Student: A tyrosine on a loop stands out in this site, among the helices of a HEAT repeat domain-containing protein from Acinetobacter.

The target sequence is: MRNLLNKVKKLFGFKSMSQKMEQGNPYLKIDESKTTQEQCERLLLLEHEDHIEIIWDLQMRKDPYAIPYIKRAIFLKPHLAYLTSEEDSTYFKRCLWVLQEIGTVEAINLIEEYTHSDKEELAEQARYRIYRINGGT

The starting minibinder, 90 residues long, is: SYMVRKAMKKVIKVGEENAGNPAAQELVRISAEAYSIYEKAGRFNDQVEKKLEIIADLLEEYKKKGKISEEVFDVVLMFVLVLINEKLYP

How do they meet?

Tutor: That tyrosine is the target's Tyr27, and binder helix 4 passes over it. Binder helices 3 and 4 lie along the target's N-terminal helix, binder helix 1 meets a patch around target Ile52 and Glu87, and the binder's tail reaches target Trp56 and Trp97. Every structure and every change in binding here comes from computation, not measurement. Each mutant is built on the best design so far, the incumbent, and compared with it.

Student: Does the mutant with M3Y and K6N enhance binding to the target?

Tutor: No, it reduces predicted binding. Binder Tyr3 keeps the methionine's contacts with target Ile52 and Glu53 and adds Tyr27 and Trp56. However, binder Asn6 loses the lysine's salt bridge to target Glu53 and its hydrogen bond to the Glu49 backbone. The added packing may not repay those polar losses.

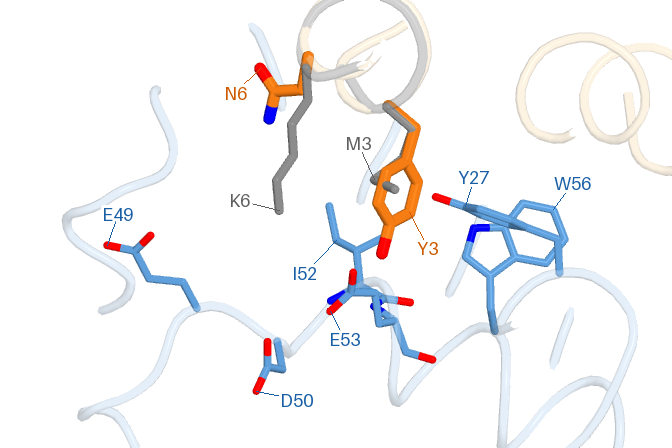
M3Y and K6N, with old side chains in gray, new ones in orange, and target residues including Tyr27, Glu49 and Glu53 in blue. Dashes in these pictures mark polar contacts in a single prediction; only those that persist from model to model count as bonds in the text.

Student: Give a verdict on Y2Q with D74N: tighter, looser, or the same?

Tutor: Looser, by prediction. Binder Gln2 still touches target Leu83 and Glu87, but not Ile52 or Tyr82, which the ring covers. At binder position 74, a salt bridge to target Lys15 becomes a hydrogen bond. Either loss could matter.

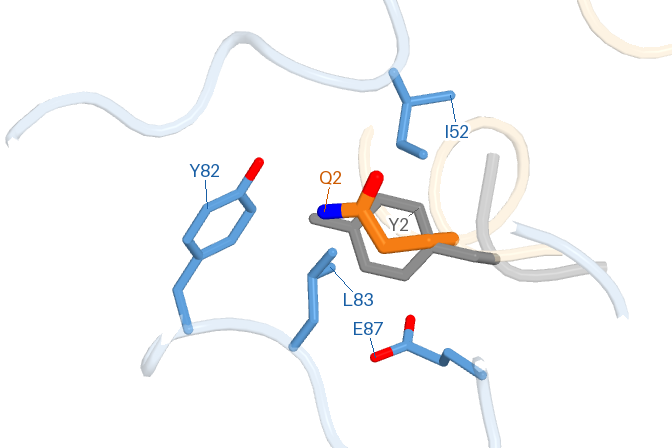
Y2Q beside target Ile52, Tyr82, Leu83 and Glu87.

Student: Where does E60Y with V82N stand relative to the incumbent?

Tutor: Ahead in predicted binding, so both mutations carry forward. Binder Glu60 touches only target Phe14, whereas Tyr60 also lies against Lys10 and Leu11. Binder position 82 has no lasting contact before or after. Broader packing is a plausible reason, though the pair prevents crediting either mutation.

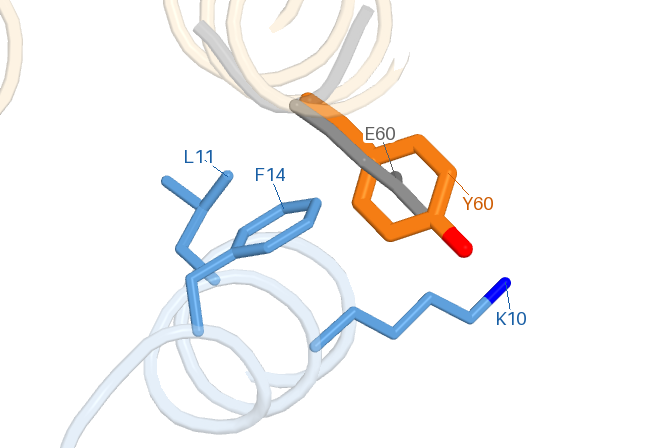
E60Y with target Lys10, Leu11 and Phe14.

Student: Is it correct to say that E53R outperforms the incumbent?

Tutor: Correct; it is predicted to bind better, and it becomes the incumbent. Binder Arg53 rests against target Asn3, Leu4 and Lys7, without the glutamate's hydrogen bond to Asn3. The local contacts do not explain the gain, although a salt bridge appears elsewhere, between binder Glu86 and target Lys93.

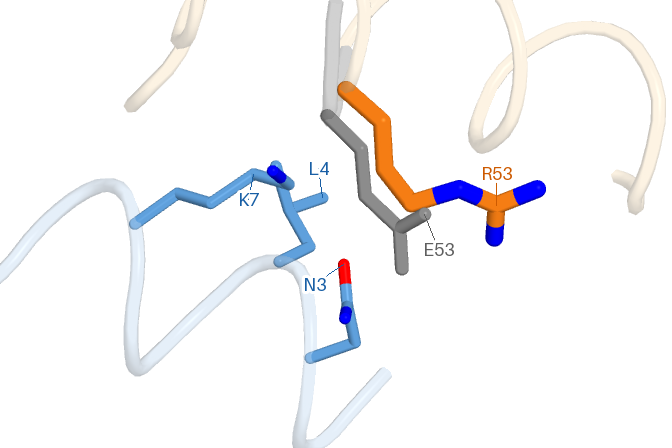
E53R near target Asn3, Leu4 and Lys7.

Student: Which direction does binding move with N85F?

Tutor: Sharply downward in the model. Binder Asn85 hydrogen-bonds to target Asn25 and nestles against Tyr27 and Trp56. Phenylalanine touches target Asn25 and Leu28 but gives up the bond and both aromatic neighbours. This spot appears to suit a compact polar side chain.

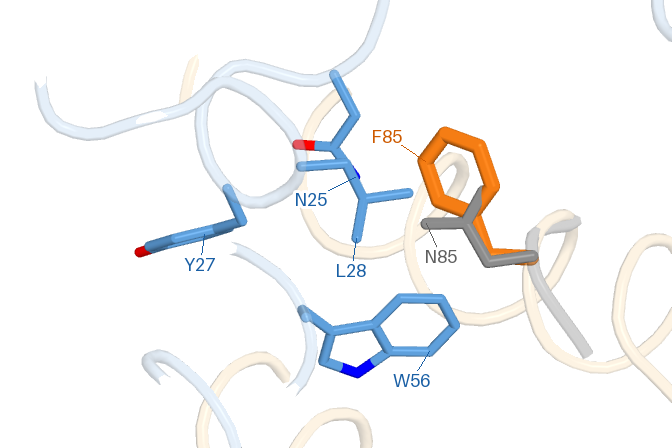
N85F among target Asn25, Tyr27, Leu28 and Trp56.

Student: Does D57Y with F73Y enhance binding?

Tutor: No, it greatly reduces predicted binding. Binder Asp57 forms a salt bridge with target Lys7, and binder Phe73 sits against target Leu11, Phe14 and Lys15. Neither tyrosine holds a contact, and the binder shifts position. The lost charge or a hydroxyl in a greasy patch could be responsible.

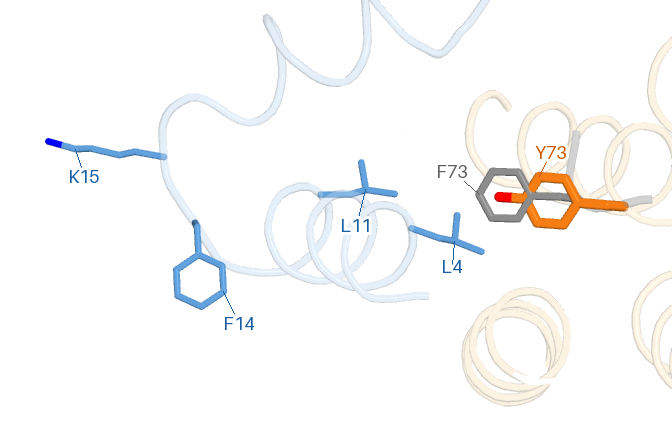
F73Y with target Leu4, Leu11, Phe14 and Lys15.

Student: What is the verdict on Y60I with F73L: tighter, looser, or the same?

Tutor: Looser, as modelled. Binder Ile60 retains the tyrosine's partners and adds target Lys7, but binder Leu73 only grazes target Leu11 and Phe14 and misses Lys15. Leucine may be too small to replace that ring, though its effect is not isolated.

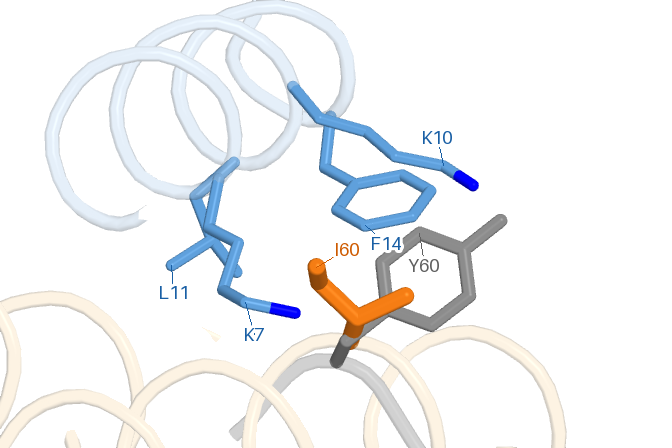
Y60I beside target Lys7, Lys10, Leu11 and Phe14.

Student: Where does R5H with D57Q stand against the incumbent?

Tutor: Far behind in predicted binding. Binder Arg5 makes a salt bridge to target Glu87 and a hydrogen bond to the Tyr82 backbone, and histidine makes neither. Binder Gln57 loses the bridge to target Lys7 and just brushes Leu11. The binder moves, perhaps because two widely spaced charge pairs go at once.

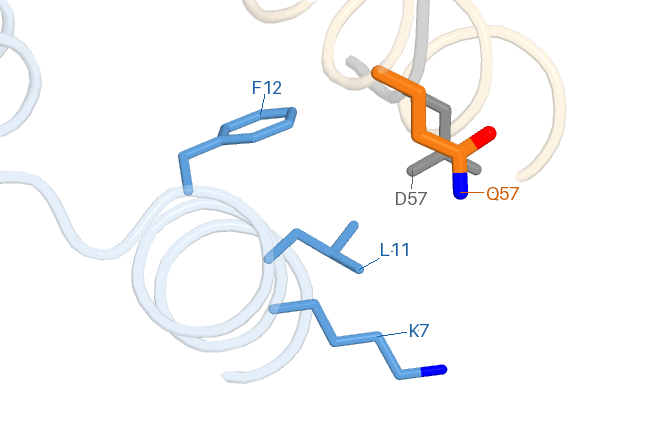
D57Q with target Lys7, Leu11 and Phe12.

Student: Is it correct that R53K with Y60D outperforms the incumbent?

Tutor: Incorrect; it is predicted to underperform badly. Binder Lys53 leaves the arginine's partners and only skims target Leu11. Binder Asp60 keeps target Phe14 but loses Lys10 and Leu11. New salt bridges from binder Glu70 and Asp74 to target Lys20 apparently cannot offset the thinner packing along this helix.

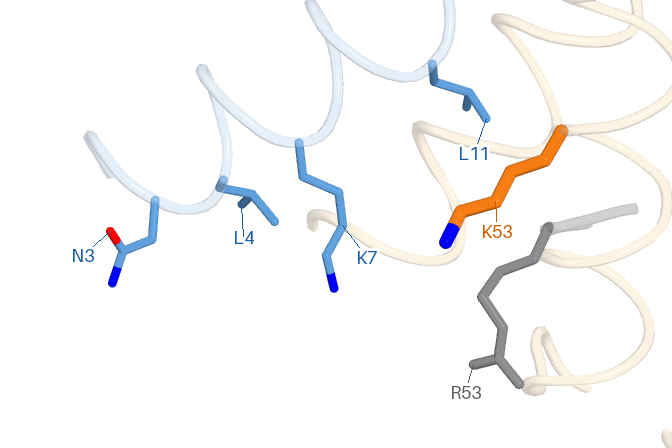
R53K with target Asn3, Leu4, Lys7 and Leu11.

Student: Which way does binding move with Y89V?

Tutor: Steeply downward, by prediction. In the binder's tail, Tyr89 lies among target Leu28, Trp56, Met60 and Trp97, with backbone hydrogen bonds to Arg94 and Trp97. Valine retains only packing against target Trp97. The large ring probably both fills this hydrophobic surface and positions the tail for those bonds.

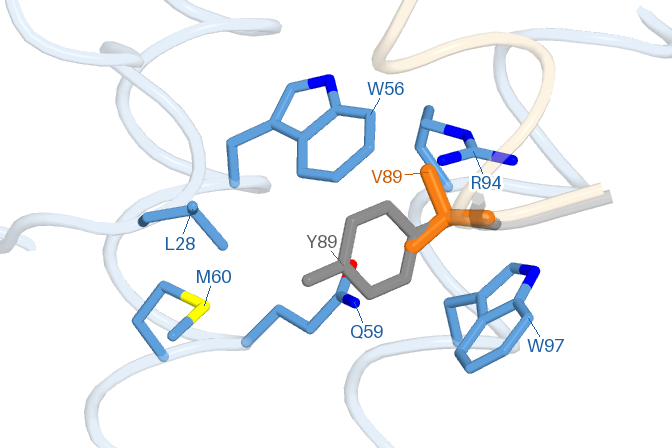
Y89V among target Leu28, Trp56, Met60, Arg94 and Trp97.

Student: Does R5Y with K87M enhance binding?

Tutor: No, computed binding is much weaker. Binder Met87 keeps target Met1 and adds Leu5, but binder Tyr5 loses the arginine's links to target Glu87 and Tyr82. Binder Phe44 also leaves target Met1. This again suggests that binder Arg5 matters, without isolating it.

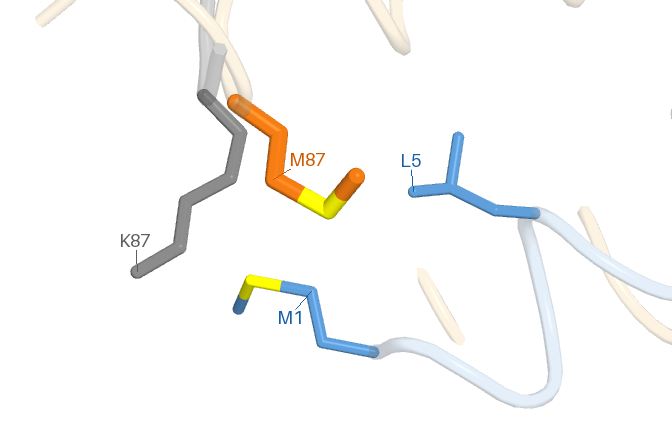
K87M beside target Met1 and Leu5.

Student: Give a verdict on F44R: tighter, looser, or the same?

Tutor: Much looser in the model. Phe44, in a binder loop, rests on target Met1, while arginine finds no stable partner. The binder settles differently, its residues 53, 56 and 57 no longer packing against target Lys7. The hydrophobic contact may steady this end of the interface.

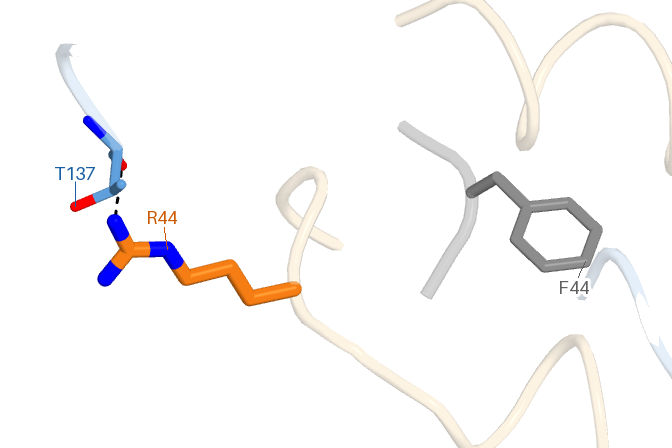
F44R, with the old binder laid onto the new pose and target Thr137 drawn.

Student: Where does K63A with N82A stand relative to the incumbent?

Tutor: Ahead in predicted binding, and both mutations are kept. Binder Ala63 touches target Phe14, as the lysine does. Binder Asn82 by now contacts target Tyr27, and alanine keeps that packing without the hydrogen bond, while binder Met78 gains a backbone hydrogen bond to the same tyrosine. Small side chains may permit a closer fit, but neither earns credit alone.

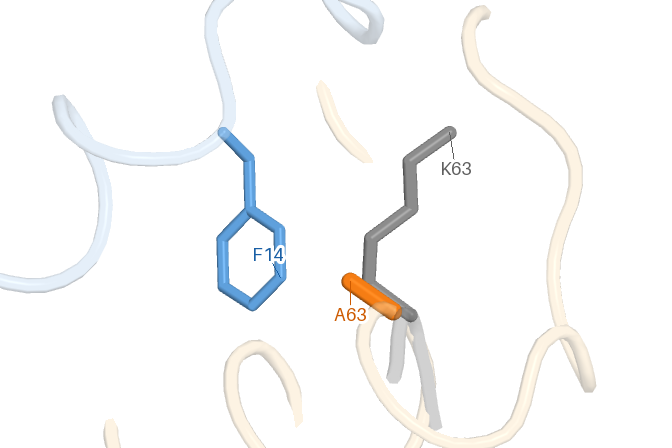
K63A next to target Phe14.

Student: Is it correct to say that A7V with F44K outperforms the incumbent?

Tutor: Incorrect; its expected binding is far weaker. Binder Val7 sits more fully against target Tyr27 than alanine does, but binder Lys44 loses target Met1. That echoes the arginine at position 44, so a charged side chain seems a poor substitute for the ring.

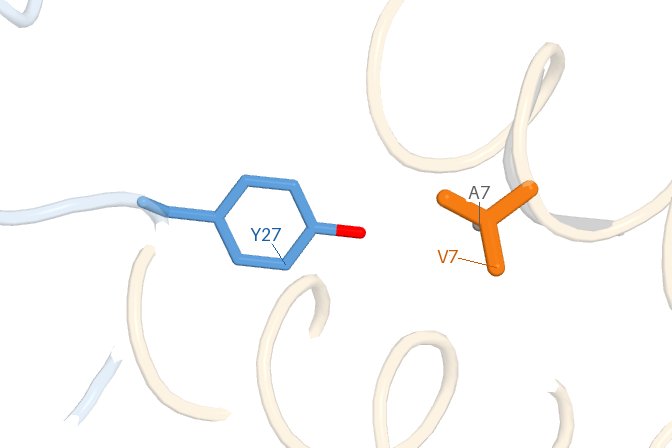
A7V next to target Tyr27.

Student: Which direction does binding move with Y60E and M78N?

Tutor: Downward, as computed. Binder Glu60 touches target Phe14 in place of the tyrosine's partners, Lys10 and Leu11. Binder Asn78 keeps the backbone hydrogen bond to target Tyr27 but loses the methionine's packing against Pro26 and Tyr27. Both mutations remove nonpolar surface, and either might contribute.

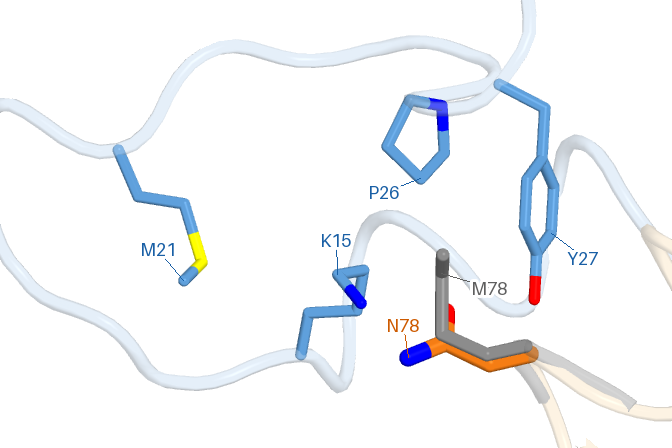
M78N with target Lys15, Met21, Pro26 and Tyr27.

Student: Does Y60E with E70Q enhance binding?

Tutor: No, predicted binding is essentially unaltered, and the incumbent stays. Binder Glu60 again trades target Lys10 and Leu11 for Phe14, while binder Gln70 gives up only a faint touch on target Ser16 and Met17. Binder Tyr60 thus looks dispensable in this background, unless E70Q compensates.

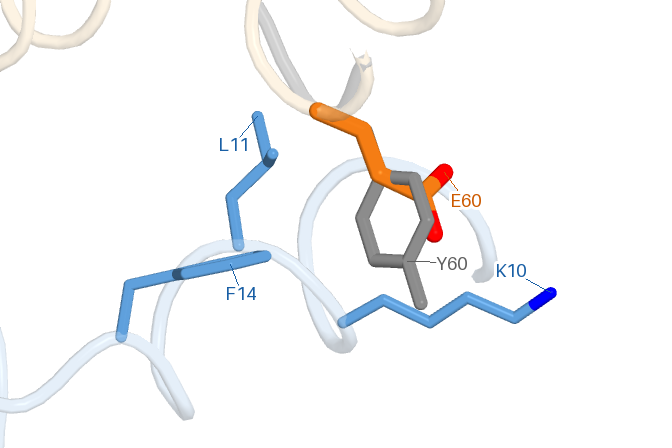
Y60E with target Lys10, Leu11 and Phe14.

Student: And the verdict on L59N: tighter, looser, or the same?

Tutor: Looser, by prediction. Binder Leu59 scarcely reaches target Leu11, and asparagine has no lasting contact. So small a difference explains little. Leucine may help support binder helix 3, since asparagine is a poorer helix former.

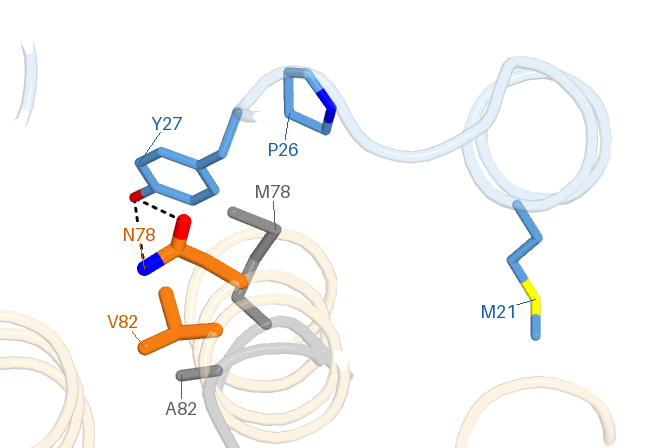
M78N and A82V with target Met21, Pro26 and Tyr27.

Student: Where does M78N with A82V, which precedes L59N in the series, stand against the same incumbent?

Tutor: Far behind in predicted binding. Binder Asn78 touches and hydrogen-bonds to target Tyr27 but loses the methionine's contact with Pro26. Binder Val82 meets target Tyr27, as alanine does, yet the binder shifts and its Leu81 leaves that ring. Lost packing or added bulk could disturb the fit around this loop.

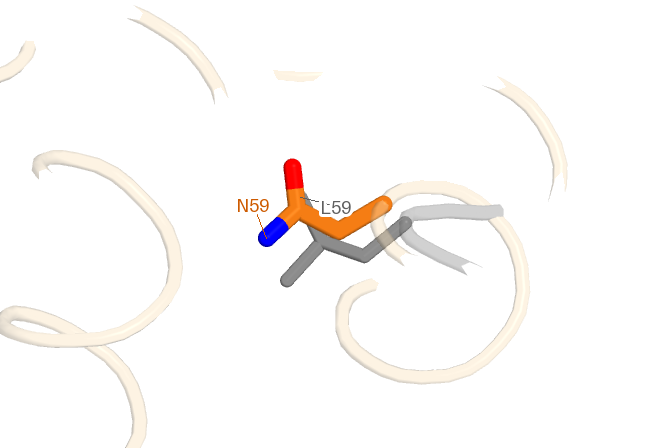
L59N, with the old binder laid onto the new pose and no target residue close enough to draw.

Student: Is it correct that M78N alone outperforms the incumbent?

Tutor: Incorrect; it is predicted to underperform by a wide margin. The backbone hydrogen bond to target Tyr27 survives, but binder Met78's packing against target Pro26 and Tyr27 is gone. Here the mutation is isolated, and the likely reason is that a short polar side chain cannot cover those two rings as methionine does.

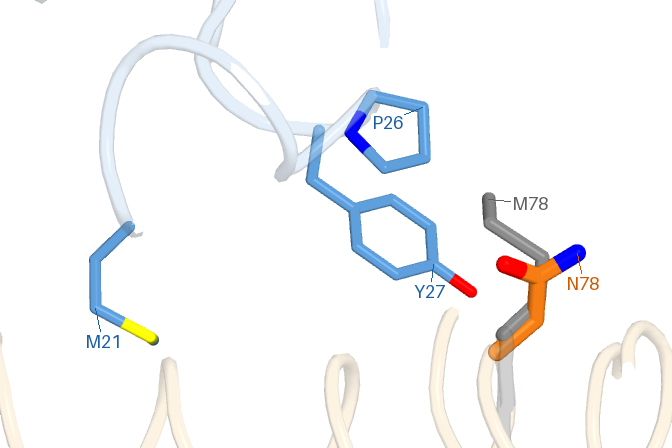
M78N beside target Met21, Pro26 and Tyr27.

Student: Which design is best overall?

Tutor: The incumbent that takes on K63A and N82A. Relative to the start it carries E53R, E60Y, K63A and V82A, and it is predicted to bind far better, with a confidently modelled interface.

Its sequence is: SYMVRKAMKKVIKVGEENAGNPAAQELVRISAEAYSIYEKAGRFNDQVEKKLRIIADLLYEYAKKGKISEEVFDVVLMFVLALINEKLYP

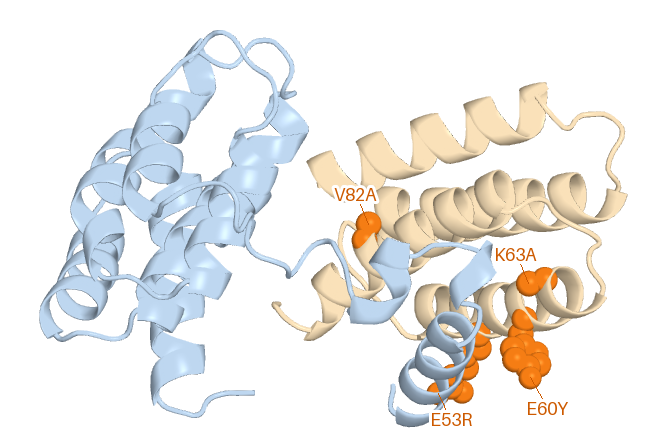
The whole final complex, with the target pale blue, the binder pale orange, and side chains that differ from the start as orange spheres.

Student: What does this target want from a binder?

Tutor: The clearest evidence comes from single mutations. The predictions favor a large aromatic at binder position 89 against target Trp56 and Trp97, a compact hydrogen-bonding side chain at 85 for target Asn25, a long hydrophobic one at 78 over target Pro26 and Tyr27, and phenylalanine at 44 on target Met1. They also prefer binder Arg53 to glutamate and Leu59 to asparagine, for reasons the contacts leave unclear.

Paired mutations suggest keeping three salt bridges: binder Arg5, Lys6 and Asp57 to target Glu87, Glu53 and Lys7, respectively. With the same caution, they favor binder Tyr2 and Phe73 for packing, and alanines at 63 and 82 beside target Phe14 and Tyr27. Binder position 60 seems more forgiving. The predictions disfavor putting polar or charged residues at the main hydrophobic contacts, shrinking the tail's ring, and trading a well-placed hydrogen bond or salt bridge for extra bulk.